User: What chemical problem does this site pose for a minibinder?

Model: The target, an RNA-binding S4 domain-containing protein from Gammaproteobacteria, presents strands and loops where greasy side chains lie among charged ones and exposed backbone. A binder must cover the former without stranding polar groups that would otherwise pair with water. All structures and binding outcomes here are computed predictions, not measurements.

User: Here is the target: MAQNTNVTITGEYIELNKLLKFESLVDSGGHAKQVIADGLVFVNGEVATQTRKKIINGDVVEFNGEYLRIHAN

And here is the 92-residue starting binder: SEEEKIEKLVEEAKKEGKEAKVSPNFLLDNLIEGLKAKDEKEKRKYLEFILELRGKDPKSKELFLKVLEKFKKVIGPKSKFLKEAIEELRKR

The predicted pose of the binder on its target:
Amino acid sequence: MAQNTNVTITGEYIELNKLLKFESLVDSGGHAKQVIADGLVFVNGEVATQTRKKIINGDVVEFNGEYLRIHAN
Amino acid sequence: SEEEKIEKLVEEAKKEGKEAKVSPNFLLDNLIEGLKAKDEKEKRKYLEFILELRGKDPKSKELFLKVLEKFKKVIGPKSKFLKEAIEELRKR
């Protein structure tokens, strides 16, 4: 079964590094920066290259076997 | 068997994704579960998950469509699930 988590954001976007922290996928901002730099995080299937990439409604973020599906209110 | 052909397609997609720095995993997981599901409500759920991949990135879209077309060749043109997935991803 696919491991999907629904994430609701209240603004127009959330920054990728903060999303990973908020969802407890990383322990710190430094950890988030490292895993993004290592090419371990994908947004809509493409490797993420920006630590503070703006993640918006409809995006799917993949890290460590988990999928975060992003929905705006 | 169809299952063996699907397993080879999965491995091929992962290899191509690695070269392109694109992960096909979300697509593959939901595609396979959607193809296996016998309940139409469940098939619809997996299709909706795939449609969330309405990727804005040209590399991911290109790979995803290539993967879906290969699955269509193995499964056959009668799969409504695959047909809808391909049509919807092409629109976006």

We call the best design so far the reference, and each edit is made to it. Does Asn30Met improve the binder's affinity?

Model: No, predicted affinity drops, so the reference stands. Asn30, in the binder's second helix, only grazes target Ala2 and Asn4, and with methionine no reliable complex emerges. A longer, nonpolar side chain may suit this partly polar edge poorly.

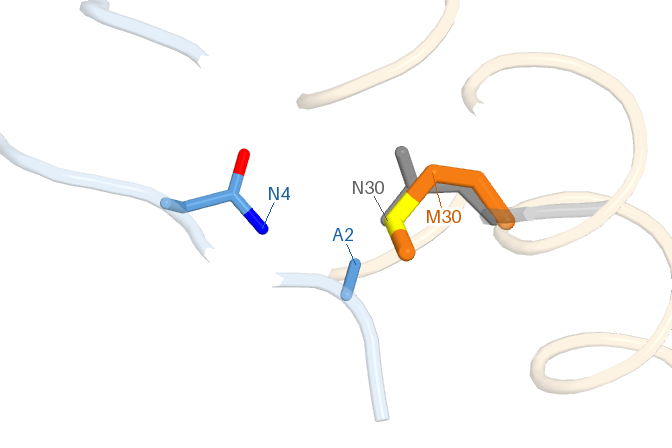
Asn30Met overlaid on the earlier pose, with the old side chain gray, the new one orange, and target Ala2 and Asn4 blue. In every panel, a dashed line is a polar contact in that particular model; the discussion ignores those that don't recur across predictions.

User: Could Ser23Asn weaken the interaction?

Model: Yes, it likely weakens it, and serine stays. This binder loop residue rests against target Phe42, hydrogen-bonds to Glu62 and pairs backbone to backbone with Gly45. Asparagine leaves the pose uncertain, perhaps because its amide is too large for so close a fit.

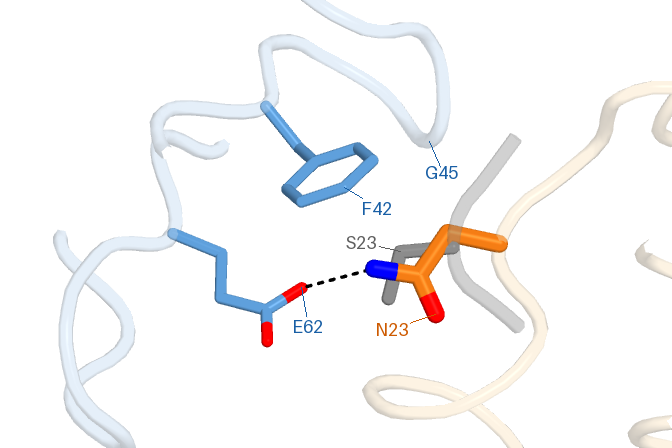
Ser23Asn with target Phe42, Gly45 and Glu62.

User: Will the target be bound less tightly after Lys21Gly?

Model: No, more tightly, by prediction, and this becomes the reference. The loop gives up lysine's packing against target Val47 but keeps its backbone hydrogen bond there. Elsewhere, binder Phe26 gains a backbone hydrogen bond with target Tyr67, binder Glu33 reaches target Met1, and binder Lys56 bonds to the target's Gly58 backbone. Glycine's flexibility may let the interface settle.

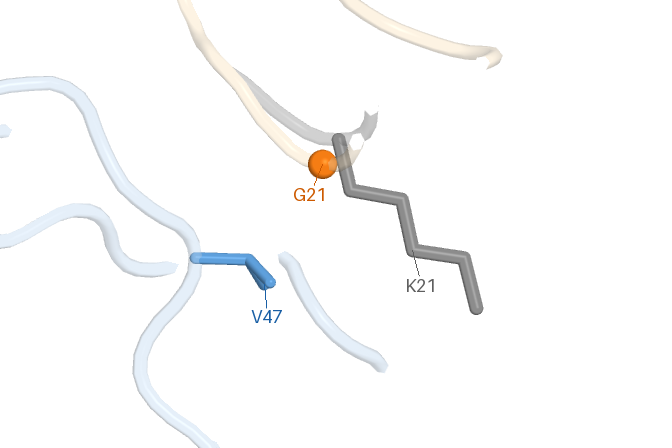
Lys21Gly with target Val47.

User: Does Lys59Leu raise affinity?

Model: No, predicted affinity falls sharply, and the edit is dropped. Lys59, in the binder's fourth helix, only brushes target Glu46, yet leucine yields no credible pose. The positive charge may offset the repulsion between that glutamate and binder Asp57.

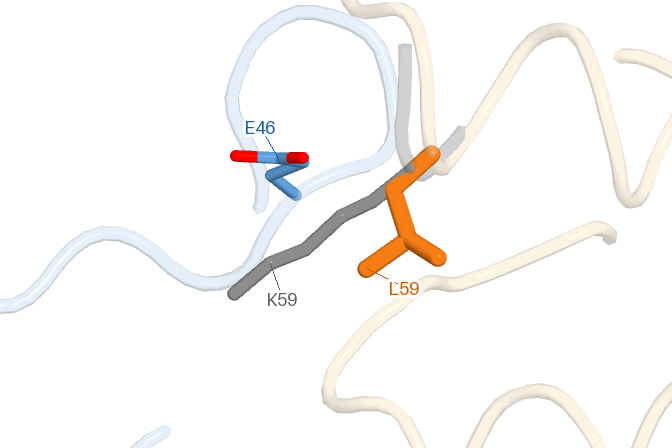
Lys59Leu with target Glu46.

User: Might Lys56His weaken the interaction?

Model: Yes, it likely does, so lysine remains. Both side chains pack from a binder loop against target Asn44, but histidine hydrogen-bonds to that residue instead of the target's Gly58 backbone. Binder Ser60 gains a bond to target Glu46, while binder Glu33 loses target Met1. Lysine's reach and charge may be worth more than the new bonds.

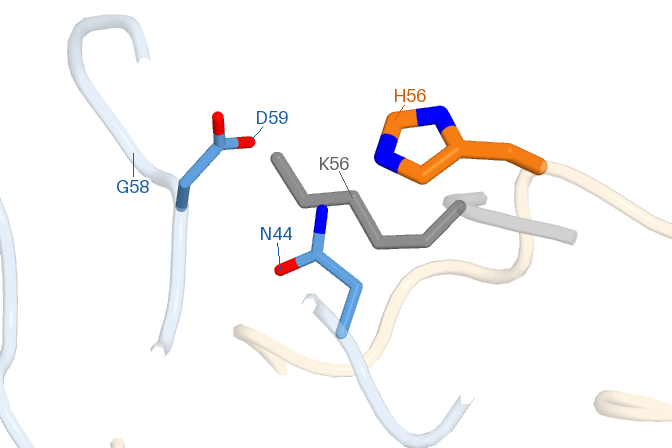
Lys56His with target Asn44, Gly58 and Asp59.

User: Is binding looser after Phe26Met, Asn30Trp and Ser60Ala together?

Model: Yes, much looser in the model, and none is kept. No dependable pose forms. Phe26, in the binder's second helix, had covered target Val60 and Tyr67, whereas binder Asn30 and Ser60 made only glancing contact in the reference. Losing the ring or adding tryptophan's bulk could be responsible, but this design cannot separate the edits.

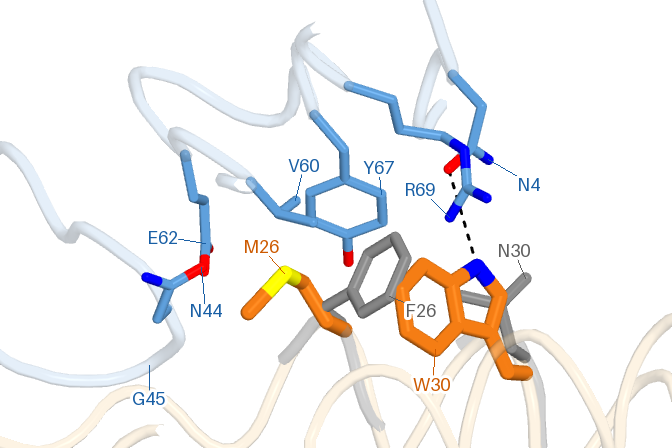
Phe26Met and Asn30Trp with target residues including Asn4, Val60 and Tyr67.

User: Can you tell me whether Phe26Tyr improves affinity?

Model: No, predicted affinity is about steady, and the reference keeps phenylalanine. Tyrosine preserves the packing on target Val60 and Tyr67 and the backbone hydrogen bond with the latter. The ring seems to do the work, with the hydroxyl merely tolerated.

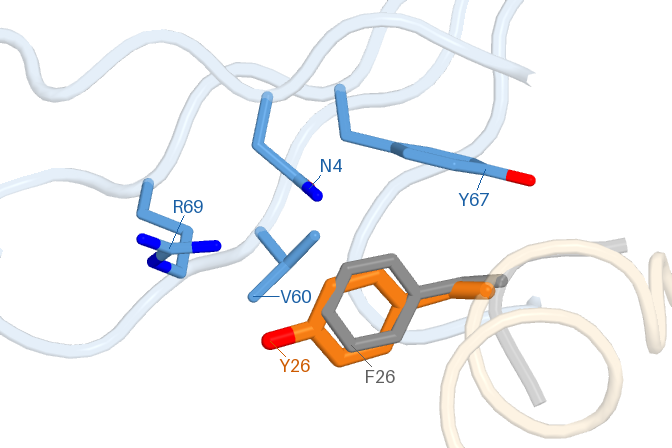
Phe26Tyr with target Asn4, Val60, Tyr67 and Arg69.

User: Could Gly21Tyr, Phe26Glu and Glu52Phe together weaken the interaction?

Model: Yes, they likely weaken it greatly, and all are discarded. The model finds no convincing complex. The edits add bulk where the binder's loop pairs with target Val47, put a charge against target Val60 and Tyr67, and remove the acid that forms a salt bridge with target Arg69. Any of these could be costly.

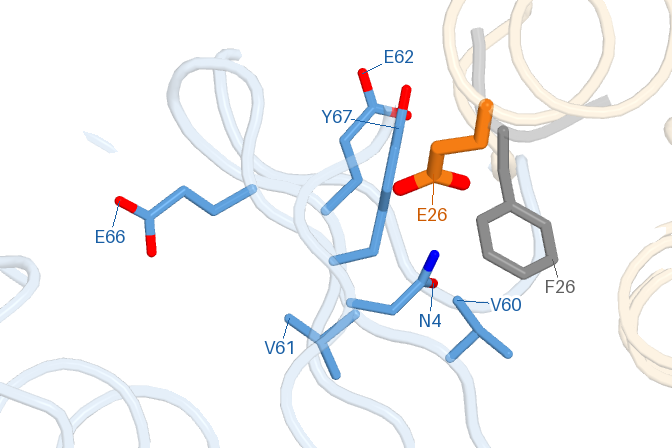
Phe26Glu overlaid on the earlier pose, with target residues including Val60, Glu62 and Tyr67.

User: Will the target be held less tightly after Phe49Tyr and Ser60Ala?

Model: No, more tightly, the model predicts, and both enter the reference. In the binder's third helix, tyrosine packs on target Asn4 and Arg69 as phenylalanine did, and its hydroxyl may suit those polar neighbours. In the fourth, alanine settles against target Gly45, which serine only skimmed. Binder Phe26 also reaches target Arg69. Neither edit can claim the gain alone.

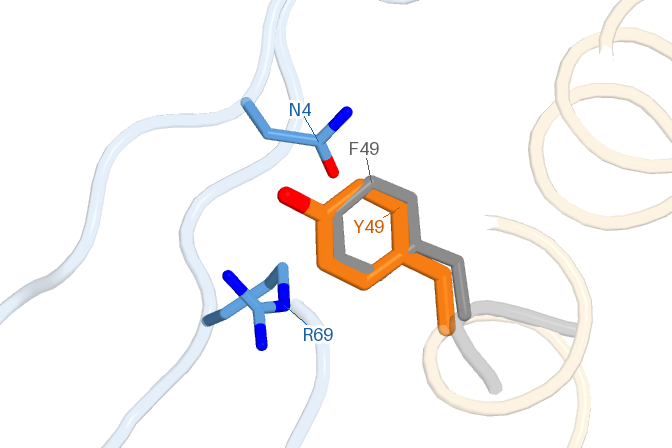
Phe49Tyr with target Asn4 and Arg69.

User: Do Phe26Leu, Lys56Leu and Phe64Met improve affinity?

Model: No, predicted affinity drops steeply, leaving the reference unchanged. The pose becomes unreliable. The binder loses its ring over target Val60, Tyr67 and Arg69, along with a lysine that by now forms a salt bridge with target Asp59. Binder Phe64 had only grazed target Asn44 and Gly45. The ring and lysine are the natural suspects, though neither is isolated here.

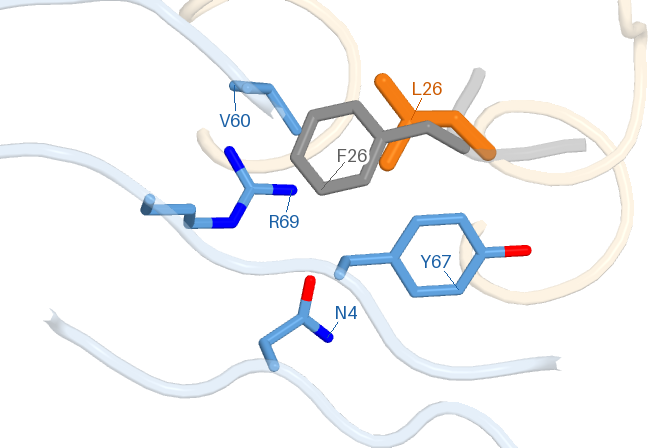
Phe26Leu with target Asn4, Val60, Tyr67 and Arg69.

User: Could Val22Leu weaken the interaction?

Model: Unlikely; it should strengthen it greatly, and it joins the reference. In the binder's loop, valine only skims target Phe42 and Gly45, whereas leucine packs against Glu46. Its extra reach probably finds the nonpolar stem of that glutamate. Binder Lys56 gains a hydrogen bond to the target's Asn57 backbone, while binder Phe26 loses its backbone bond with target Tyr67.

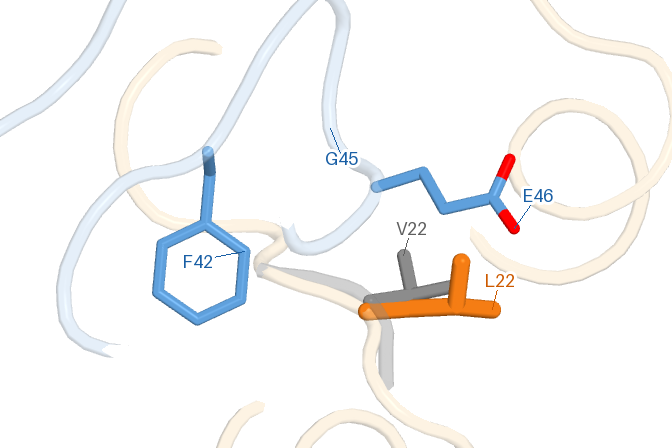
Val22Leu with target Phe42, Gly45 and Glu46.

User: Is the target bound less tightly after Glu33Ser, Leu47Phe and Gly55Pro?

Model: No, it is predicted to be bound more tightly, and all three carry forward. Where glutamate barely met the target, serine in the second helix packs on target Met1 and hydrogen-bonds to the Ala2 backbone, a close approach that a short side chain may allow. Binder position 47 has no lasting target contact either way, and the loop proline just brushes target Asn44. Binder Glu52 loses packing on target Arg69, as do binder Leu53 and Lys56 on target Asn44. The credit cannot be divided from this design.

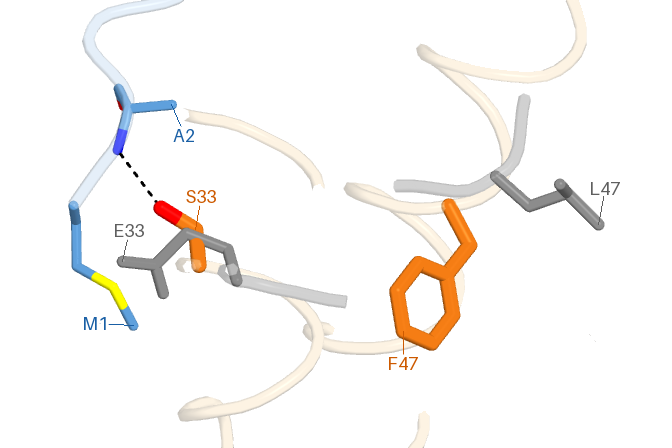
Glu33Ser and Leu47Phe with target Met1 and Ala2.

User: Does Phe26Gln improve affinity?

Model: No, predicted affinity drops heavily, so phenylalanine stays. Glutamine still lies against target Val60 and Tyr67 but loses Arg69. A polar amide is probably a poor substitute for a broad ring that can cover both greasy surface and arginine.

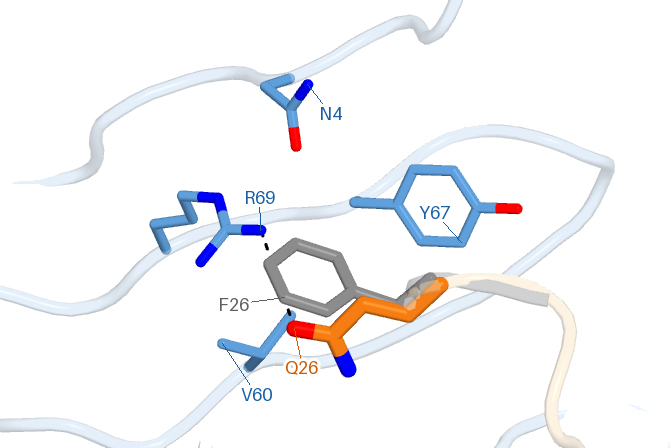
Phe26Gln with target Asn4, Val60, Tyr67 and Arg69.

User: Might Pro55Thr and Ala60Asn weaken the interaction?

Model: Yes, they likely weaken it severely, and neither is kept. Threonine grazes target Glu46 instead of Asn44. Asparagine hydrogen-bonds to the target's Asn44 backbone, which alanine hardly reached, and binder Arg54 gains packing on target Gly58. These contacts do not explain the loss; a changed loop shape might.

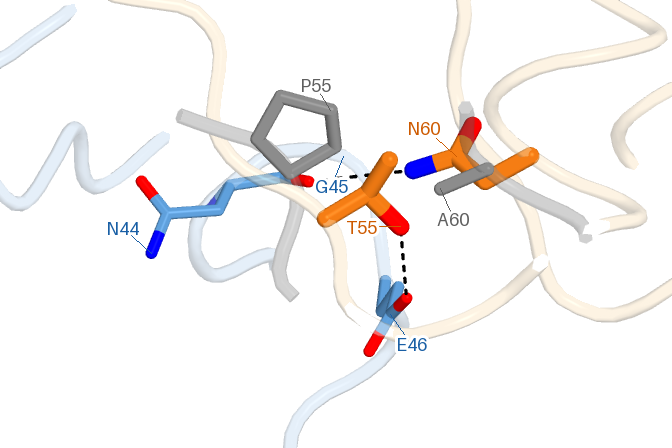
Ala60Asn and Pro55Thr with target Asn44, Gly45 and Glu46.

User: Will binding be less tight with Phe26Leu alone?

Model: Yes, far less tight in the prediction, and the reference holds. Without the ring on target Val60, Tyr67 and Arg69, no trustworthy pose remains. Leucine is hydrophobic too, so the position appears to need a flat aromatic face, which fits tyrosine being tolerated.

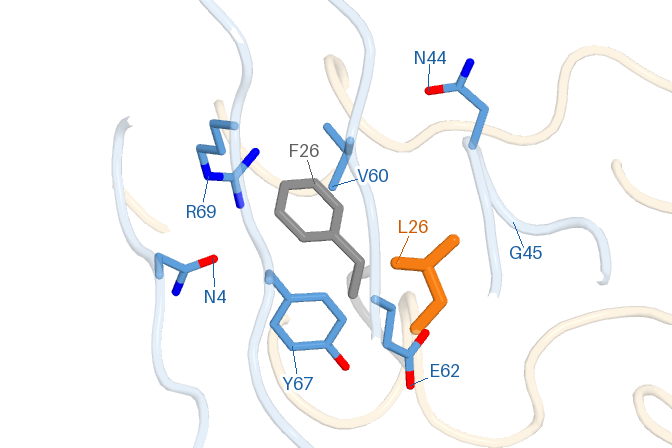
Phe26Leu with target residues including Val60, Tyr67 and Arg69.

User: Does Pro55Gly improve affinity?

Model: No, predicted affinity drops, and proline stays. Glycine loses proline's light touch on target Asn44, although binder Glu52 regains packing on target Arg69 and binder Lys56 packs on target Asn44 and Gly58. This reversal suggests that proline contributed to the earlier gain, perhaps by stiffening the loop.

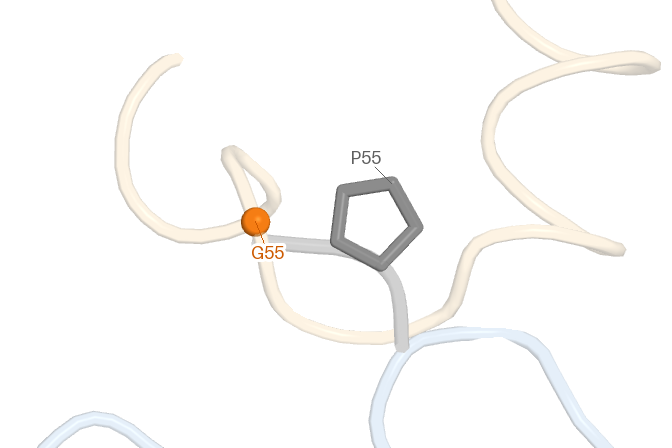
Pro55Gly with the old binder overlaid on the new pose and no target residue close enough to draw.

User: Could Ala37Leu, Glu42Lys and Tyr46Asp weaken the interaction?

Model: Yes, they likely weaken it greatly and are set aside. No secure pose is found. Binder Ala37, in a loop, and Glu42, in the third helix, only skimmed target Met1, while binder Tyr46 packed on target Ala2. Trading that ring for an acid may matter, but so may the added bulk or reversed charge.

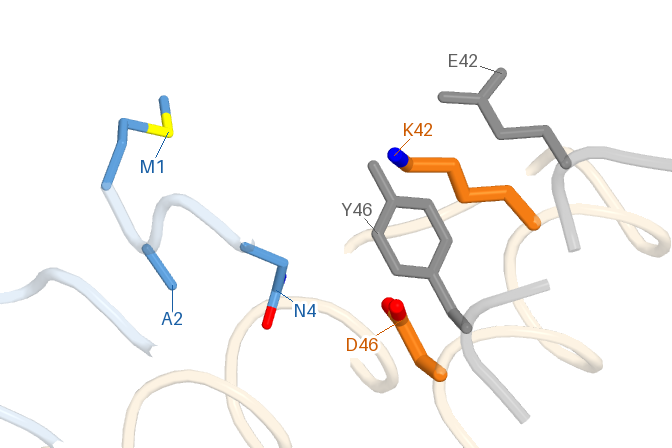
Tyr46Asp and Glu42Lys with target Met1, Ala2 and Asn4.

User: Which design is best overall?

Model: It carries Lys21Gly, Val22Leu, Glu33Ser, Leu47Phe, Phe49Tyr, Gly55Pro and Ser60Ala. It is predicted to bind far better than the start, with a confidently modelled interface.

Its sequence is: SEEEKIEKLVEEAKKEGKEAGLSPNFLLDNLISGLKAKDEKEKRKYFEYILELRPKDPKAKELFLKVLEKFKKVIGPKSKFLKEAIEELRKR

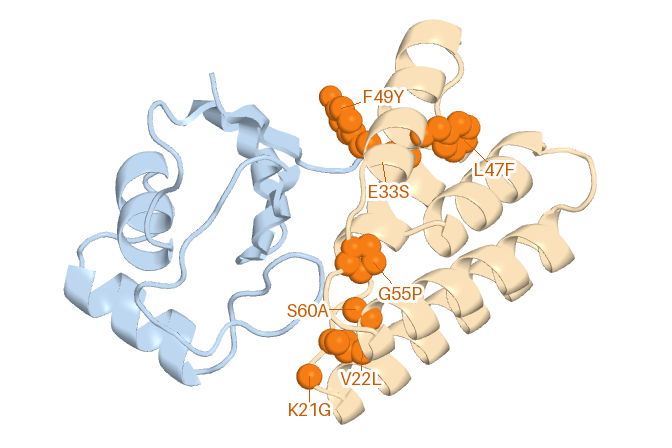
The whole final complex, with the target pale blue, the binder pale orange and side chains that differ from the start as orange spheres.

User: What does this target want from a binder?

Model: The predictions favor an aromatic ring at binder position 26, over target Val60, Tyr67 and Arg69. They also favor a close-fitting loop: Gly21 and Ser23 pair with the backbone of target Val47 and Gly45, while binder Leu22 packs on target Glu46.

Around this core, binder Asn25 and Asp29 hydrogen-bond to target Glu62 and Tyr67 respectively, and binder Asn30 to target Asn4. Binder Glu52 and Lys56 supply opposite charges for target Arg69 and Asp59. Binder Tyr49 covers target Asn4 and Arg69, and binder Ser33 and Tyr46 meet the target's N-terminus. Several of these were never varied alone, so their individual worth is less certain.

The predictions argue against a non-aromatic residue at binder position 26, larger side chains at 23 and 30, and replacing Pro55, Lys56 or Lys59. Light contact does not make a position free to change, and an added hydrogen bond does not guarantee better predicted binding.